Researcher: This site poses a mixed chemical problem: exposed strands with greasy side chains set among lysines and arginines, bordered by loops. A binder must cover the nonpolar surface without stranding charged groups or backbone. The target is a flagellar brake protein from Thalassomonas.

Target sequence: MNIATLSGEKGLLLLPVNAHVVLNIHLSAALNEKLKSVYIGKQPKSALLFQMPAKVKHAALLQEGHIATVRAVSMEGEGAILAFNTTILRFYSPPFAMIATTIPDKVQLKLIRNEPRFKLEMTAEVARQACKVQGWLEDISCNGCCFCCPLLPQELKSDRVTILLKESETSQQYQLVGRVKNYRNVKNYDYIGISFEDNSKEMIQQLLQSIILKGSRDF

Starting minibinder: MSNLYLKYYNFSEFTPEDKQELLKIIFDLLVEMDDISDEDGSGFGFTFEKFFEELEKRLLEKAKKQ

The predicted pose of the binder on its target:
């Protein structure tokens, strides 16, 4: 399971104008108004704007200051579900029937496939004790990766290894720990599958967030 | 075309038509899933275990109709 947390500014880049959303307004502790709506746009640094649907079951209870959640799905790239909390600022009457909300501080993102593998060409170093080798990652997921190099030392074909990565665009470094699960040789290259240990979970989540943001920056 | 379930679980590439179909299925789930306590702090209002269980059911149902 990997949930990425983005700043509101960056996360909203993933929400296209005219996207269908679920706007769930919390009217009270026991009562919600769940609306199918459409994202109209953003007034920069001020508000988000959504369509006011024609059918609202508890229209008389709607008021400014209600907390709401917004949920959406984006099929760009790998596909993801977006969610964020917001506060209702204003309801507008026809002819501009809209709902204005605060701009969220954070947007939560979940990939639609539970364990996607991201293909990449990221240079990496795999090490165990004093033995190390330079190579690259063929792919990565929240649970593991595939490392490739021309000639893998025997000491690195099994057991627990450390993986050092440097993300080329940000120069951010990641140190991950995992266990080698398989080895194969194909066309003069050695490949190992590595399963990550739980103590690397935070760094893996940070790396996956960076990968997701790169794939969606062209929105 | 018709085997969106297999494509989903084999991590196969989606066509634009697959994406439209999957988007509808997922959005319907986002509408229909009951809100629960946001105990994990995700902001989604449901557990992803439950969400993916329901998604699998719908993908299987669609595959059976074909």
């Amino acid at each position: 399971m990997n949930i990425a947390t983005l700043s509101g500014e960056k996360g909203l880049l993933l929400l296209p104008v005219n996207a269908h959303v679920v706007l769930n307004i919390h009217l009270s502790a026991a009562l919600n108004e769940k609306l199918k709506s459409v994202y109209i746009g953003k007034q920069p640094k001020s508000a988000l704007l959504f369509q006011m649907p024609a059918k609202v079951k508890h229209a008389a209870l709607l008021q400014e200051g209600h907390i709401a959640t917004v949920r959406a799905v984006s099929m760009e790239g790998e596909g993801a579900i977006l969610a964020f909390n917001t506060t209702i600022l204003r309801f507008y009457s026809p002819p501009f029937a809209m709902i204005a909300t605060t701009i969220p501080d954070k947007v939560q993102l979940k990939l639609i496939r539970n364990e996607p593998r991201f293909k990449l060409e990221m240079t990496a170093e795999v090490a165990r004790q004093a033995c190390k080798v330079q190579g690259w990652l063929e792919d990565i997921s929240c649970n593991g990766c595939c490392f490739c190099c021309p000639l893998l030392p025997q000491e690195l074909k099994s057991d627990r290894v450390t993986i050092l990565l440097k993300e080329s665009e940000t120069s951010q470094q990641y140190q991950l720990v995992g266990r080698v699960k398989n080895y194969r040789n194909v066309k003069n290259y050695d490949y190992i599958g590595i399963s990550f240990e739980d103590n690397s979970k935070e760094m893996i989540q940070q790396l996956l967030q960076s990968i997701i943001l790169k794939g969606s920056r062209d929105f | 075309m018709s085997n969106l379930y297999l494509k989903y679980y084999n991590f196969s590439e989606f066509t634009p038509e697959d994406k439209q179909e999957l988007l509808k299925i997922i959005f319907d789930l986002l509408v229909e899933m009951d809100d629960i306590s946001d105990e994990d702090g995700s902001g989604f209002g449901f557990t992803f275990e439950k969400f993916f269980e329901e998604l699998e059911k719908r993908l299987l149902e669609k595959a059976k109709k074909q």

How does the binder sit?

Modeller: All structures and binding outcomes here are predictions from modelled complexes, not measurements. The binder's second helix lies across target V22, V73 and I81. The following loop runs past target R71 and A83, while the first and third helices meet the stretch from target K110 to N114.

Researcher: The first round combines F44→Q and G45→Y in that loop with F51→Y in the third helix. What happens?

Modeller: The predicted effect is negative. Binder F44 rests against target I81, L82, A83, Q108 and L109, G45 grazes target R71, and F51 touches target I81. The variant cannot be placed reliably, so its contacts are unknown. Trading a well-surrounded ring for a polar amide may be costly, but the substitutions are not tested separately. The starting design remains the running best.

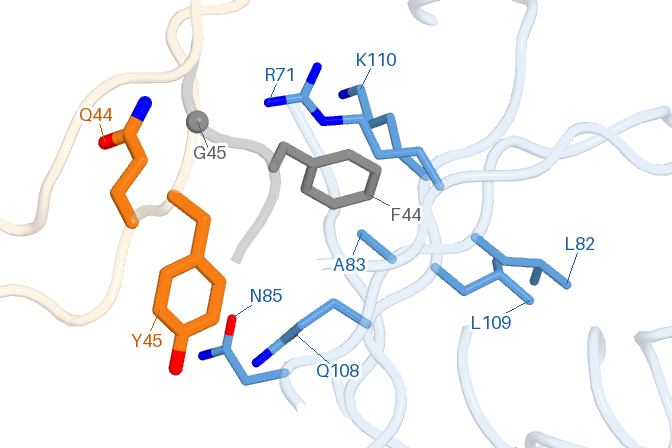
F44→Q and G45→Y on the earlier pose near target R71, A83 and Q108, with old side chains gray, new ones orange and target residues blue. Dashes in these pictures mark polar contacts in a single prediction; the discussion ignores those that don't recur across predictions.

Researcher: What about L30→N, in the second helix?

Modeller: This has a negative predicted effect. The leucine lies against target R71, A72 and I81, and its backbone hydrogen-bonds to R71. With asparagine, the model finds no dependable arrangement. I infer that a shorter, polar side chain covers this largely nonpolar patch poorly, and L30 stays.

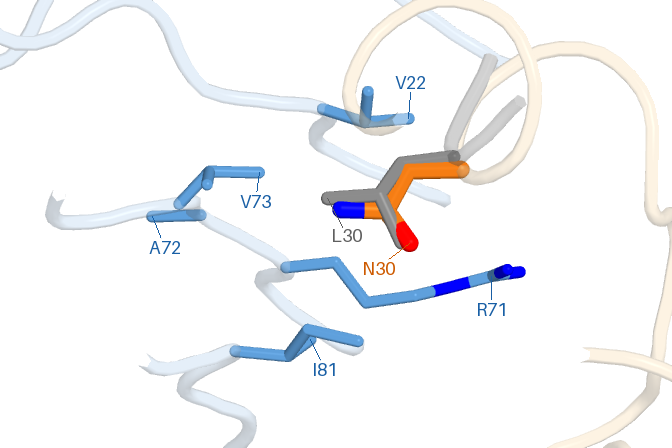
L30→N with target V22, R71, A72, V73 and I81.

Researcher: And K7→Q, D35→Q and F48→E together?

Modeller: Here the predicted effect is strongly negative. Binder K7, in the first helix, bonds to target R113 through its backbone. D35, in the loop, makes a hydrogen bond to target N24 and a salt bridge with R71. F48, in the third helix, covers target I3 and K110. The variant's placement is uncertain. Removing the aspartate's charge or putting an acid beside target I3 could each hurt, and none of the set is kept.

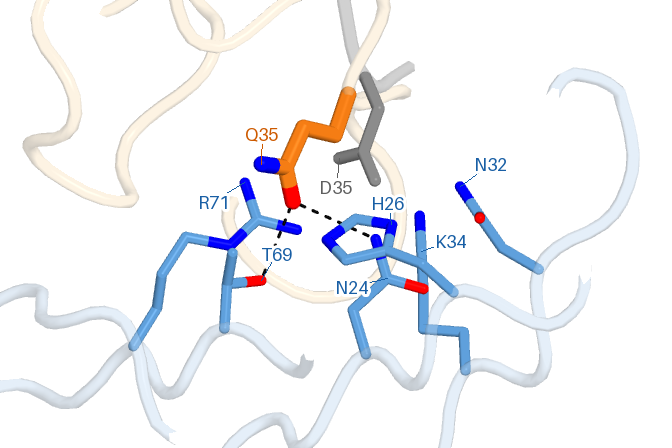
D35→Q near target N24, K34 and R71.

Researcher: How does F52→I fare in the third helix?

Modeller: Its predicted effect is negative. The phenylalanine spans target K110, I112 and N114, whereas isoleucine makes no lasting contact. Binder L22 also leaves target I112, and V31 leaves target V22. The shorter, branched side chain probably cannot reach the surface that the ring covers, so F52 is retained.

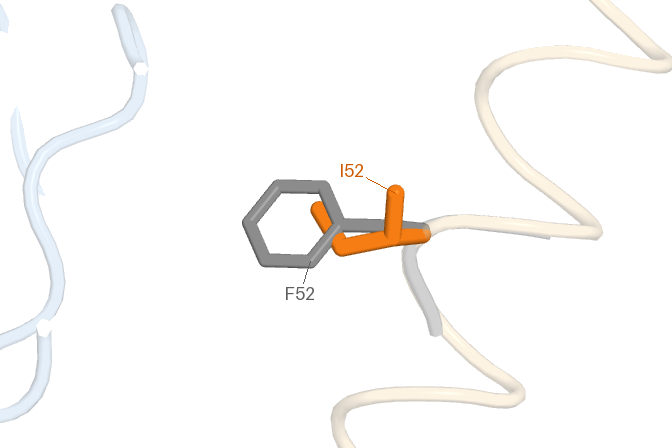
F52→I, with the old binder laid onto the new pose.

Researcher: Suppose the round is D35→R, F44→L and F52→Y?

Modeller: The predicted effect comes out negative. Binder R35 only brushes target R71, a like charge, in place of the aspartate's salt bridge and hydrogen bond. L44 keeps just target Q108. Y52 bonds to the backbone of target L111 and still touches N114, but gives up K110 and I112. Binder D34 gains a salt bridge with target K34, apparently too little compensation. The starting design stands.

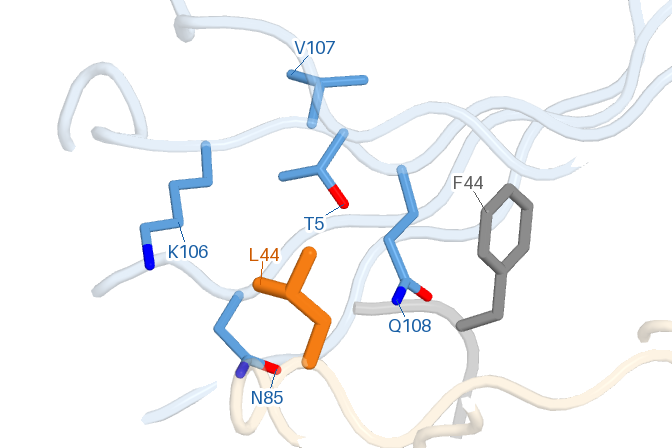
F44→L near target N85, K106, V107 and Q108, with the old binder laid onto the new pose.

Researcher: What does D35→V do alone?

Modeller: It has a large negative predicted effect. Valine can neither hydrogen-bond to target N24 nor pair with R71, and the complex no longer settles into a credible pose. This isolates position 35 and suggests that its carboxylate is important, which fits the glutamine and arginine variants too. D35 stays.

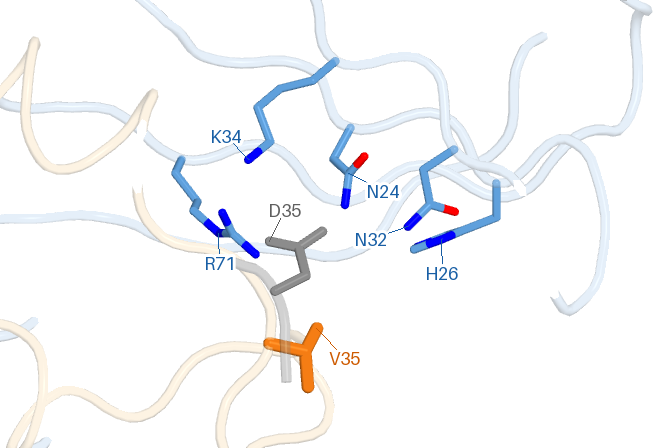
D35→V with target N24, H26, K34 and R71.

Researcher: What follows from the loop substitutions F11→L, S42→L and F46→R?

Modeller: A negative predicted effect. The binder moves on the target. L11 exchanges target E115 for Q205 and L208, and L42 meets target K106 and Q108, where serine had only a glancing contact near Q108. R46 loses the phenylalanine's hold on target R71, perhaps through charge repulsion, and binder L30 loses target A72. The new contacts seem not to repay the lost ones, and the set is dropped.

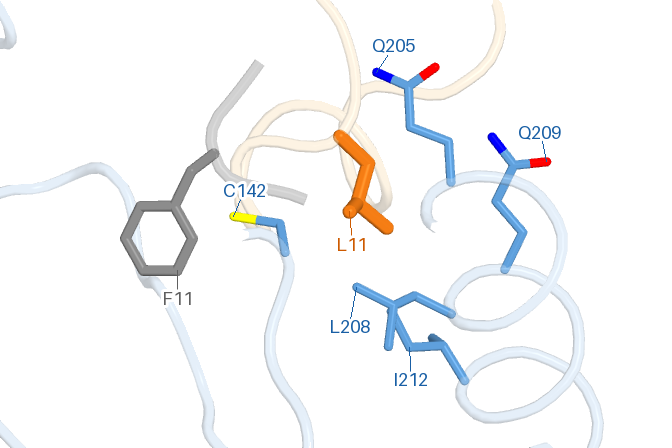
F11→L near target Q205, L208 and I212, with the old binder laid onto the new pose.

Researcher: And G43→L, in the loop after the second helix?

Modeller: The predicted effect is positive. Glycine only skims target T69, A83 and N85. Leucine settles against target A83, F84, N85 and Q108, and its backbone hydrogen-bonds to R71 and Q108. Binder G41 also gains a backbone bond to target Q108, though V31 loses contacts with target V22 and K34. Leucine probably covers unused surface and steadies the loop. This becomes the running best.

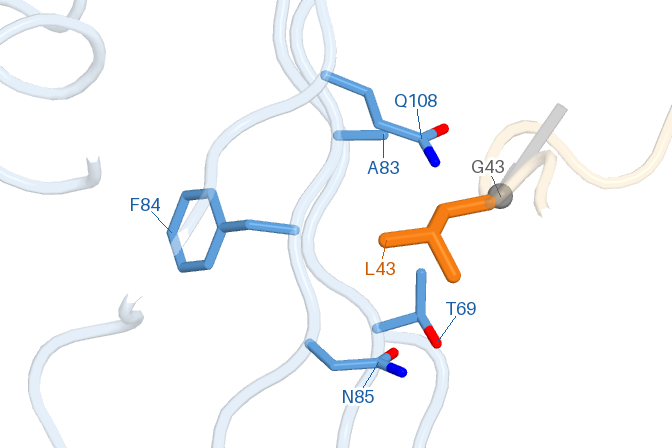
G43→L with target T69, A83, F84, N85 and Q108.

Researcher: On that design, what about Y9→Q in the first helix with L43→T and F44→Y?

Modeller: Together their predicted effect is negative. The binder repositions, and Q9 reaches target P116 and C142, where tyrosine had no consistent partner. But T43 disengages, Y44 only grazes target N85, and binder K7 and Y8 lose their backbone bonds to target R113. The loop's detachment is a plausible cause, though no single substitution can be blamed. The running best is unchanged.

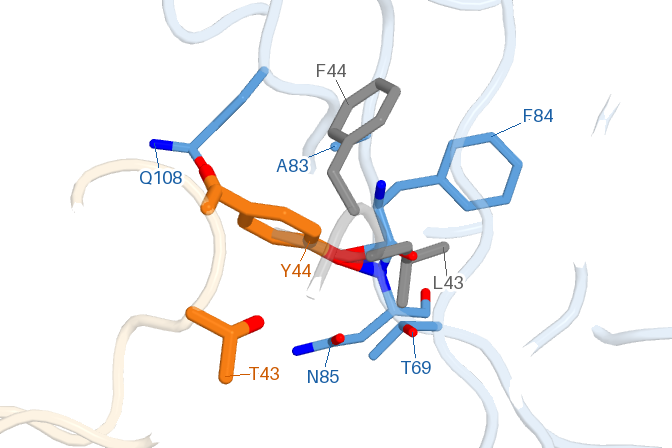
F44→Y and L43→T near target A83, N85 and Q108, with the old binder laid onto the new pose.

Researcher: What if F44→Y comes with the loop substitutions F14→L and S42→H?

Modeller: That combination has a negative predicted effect. Binder Y44 keeps most of the phenylalanine's contacts and adds hydrogen bonds to the backbone of target I81, Q108 and K110, while H42 rests on target I3. However, L14 nearly lets go of target R113, binder K19 loses its bond to target M75, and L22 loses target I112. Extra hydrogen bonds need not improve a design, partly because polar groups must shed water to form them. None of this carries forward.

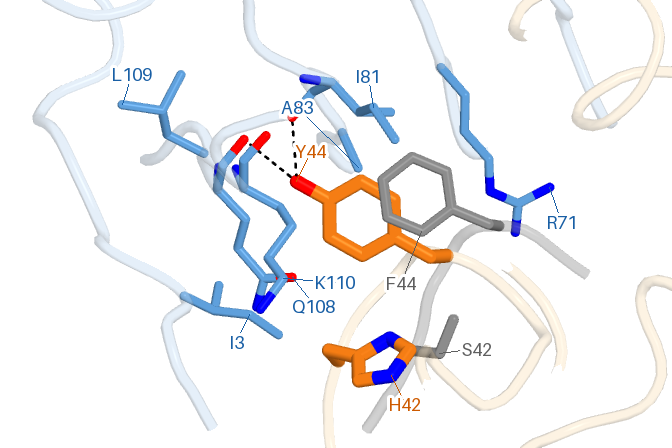
F44→Y and S42→H with target I3, I81, Q108 and K110.

Researcher: How about S12→E in the first loop, with K19→W and L22→F in the second helix?

Modeller: For these the predicted effect is negative. Binder E12 keeps the backbone bond to target R113. W19 trades lysine's contact and hydrogen bond with target M75 for E78 and G79. F22 also leaves target M75, touching I112 and R113, while binder Y8 loses target I112. The larger rings may crowd this region, and the running best holds.

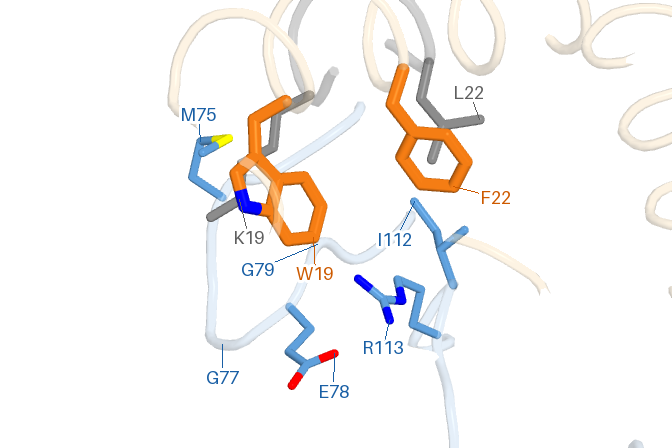
K19→W and L22→F near target M75, E78, G79, I112 and R113.

Researcher: What does L43→K do?

Modeller: The predicted effect is strongly negative. Lysine retains neither the leucine's contacts with target A83, F84, N85 and Q108 nor its backbone bonds. A positive charge near target R71 may prefer solvent and draw the loop away. Side-chain length alone seems insufficient, so leucine stays.

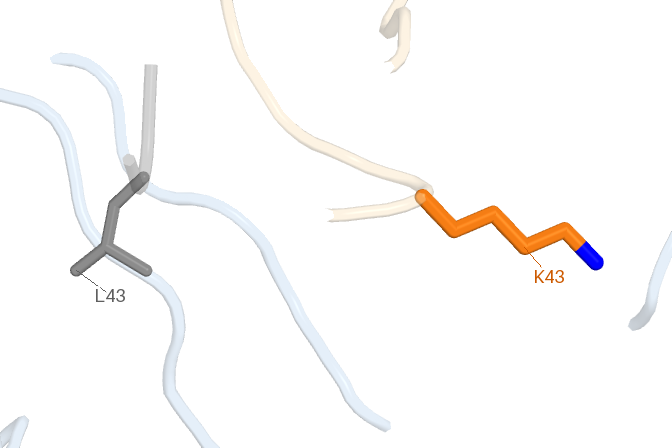
L43→K, with the old binder laid onto the new pose.

Researcher: And I26→W, midway along the second helix?

Modeller: Its predicted effect is negative, by a wide margin. Isoleucine fits among target V73, I81 and I112. Tryptophan keeps V73 and I112 and reaches M75 and G79, but loses I81. Binder Y8 and L22 both lose target I112, and K19 loses its bond to target M75. The indole appears too bulky, displacing its neighbours. I26 is kept.

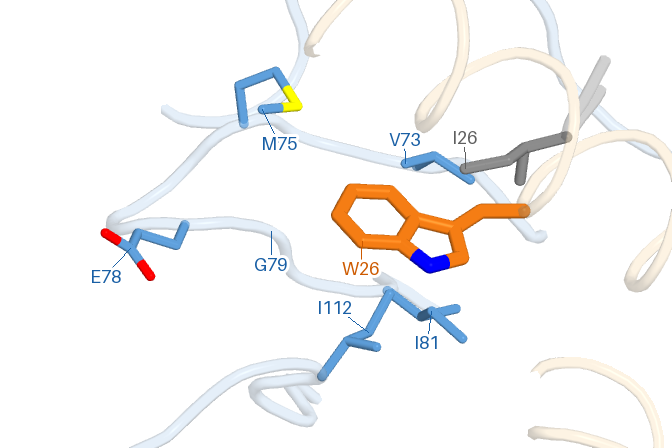
I26→W with target V73, M75, G79, I81 and I112.

Researcher: What comes of F11→Q and S12→G in the first loop, plus L23→T in the second helix?

Modeller: The predicted effect of this set is positive. Binder F11 touches only target R113 in the running best. Glutamine adds P116 and R117 and hydrogen-bonds to the backbone of E115. G12 preserves the backbone bond to target R113. T23 keeps target V73 but releases M75, which binder F14 now contacts. An amide plausibly suits this polar target loop, and glycine may ease the turn, but the credit cannot be divided. All three enter the running best.

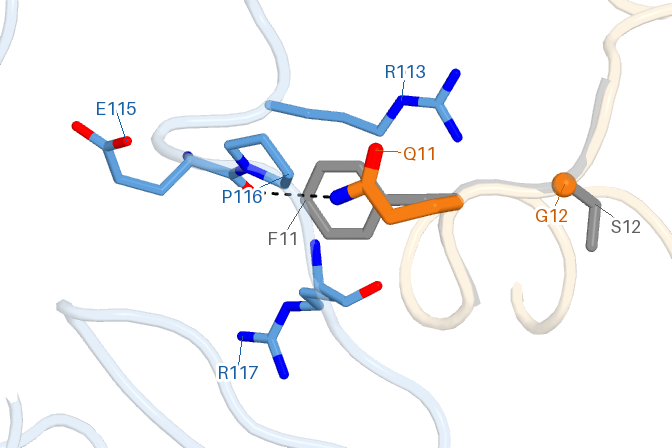
F11→Q and S12→G near target R113, E115, P116 and R117, with the old binder laid onto the new pose.

Researcher: And M33→I and L43→I in the second loop, with F48→Y in the third helix?

Modeller: They have a large negative predicted effect. Binder I33 keeps the backbone bond to target K34, and Y48 still meets target I3 and K110. I43 retains most of leucine's partners but loses target N85 and the backbone bond to Q108, while binder F46 leaves target I81. Branching close to the backbone might strain the loop, but these modest changes do not explain so large a drop. The set is discarded.

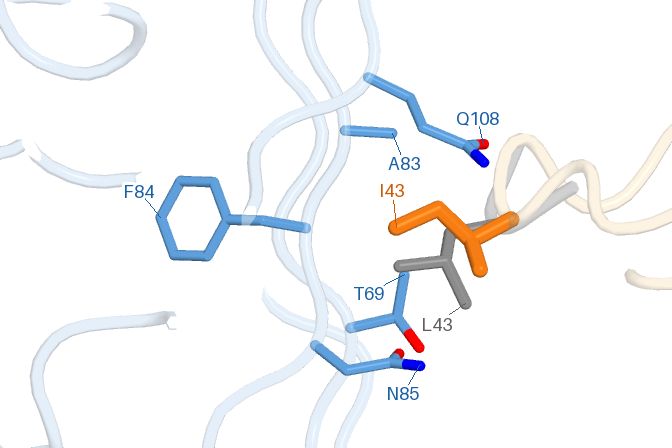
L43→I with target T69, A83, F84, N85 and Q108.

Researcher: Which design is best overall?

Modeller: The one carrying F11→Q, S12→G, L23→T and G43→L. It is predicted to be far better than the start, with a confidently modelled interface.

Final sequence: MSNLYLKYYNQGEFTPEDKQELTKIIFDLLVEMDDISDEDGSLFGFTFEKFFEELEKRLLEKAKKQ

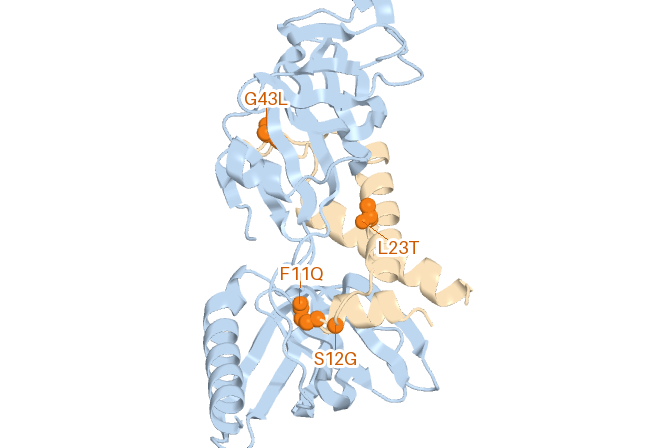
The final complex, with the target pale blue, the binder pale orange and side chains that differ from the start as orange spheres.

Researcher: What does this target want from a binder?

Modeller: The predictions favor a fitted nonpolar core with polar partners around it. On the binder, that means I26 and L30 over the target's V73 and I81 region, leucine at 43 against target A83 and F84, and an aromatic ring at 52 reaching target K110 and I112. An acid at binder 35 pairs with target K34 and R71. Phenylalanines at binder 44 and 48 and the combination of Q11, G12 and T23 are also favored, though the evidence comes only from grouped substitutions. The predictions argue against tryptophan at 26, asparagine at 30, removing the acid at 35, a positive charge at 43, and isoleucine in place of the ring at 52.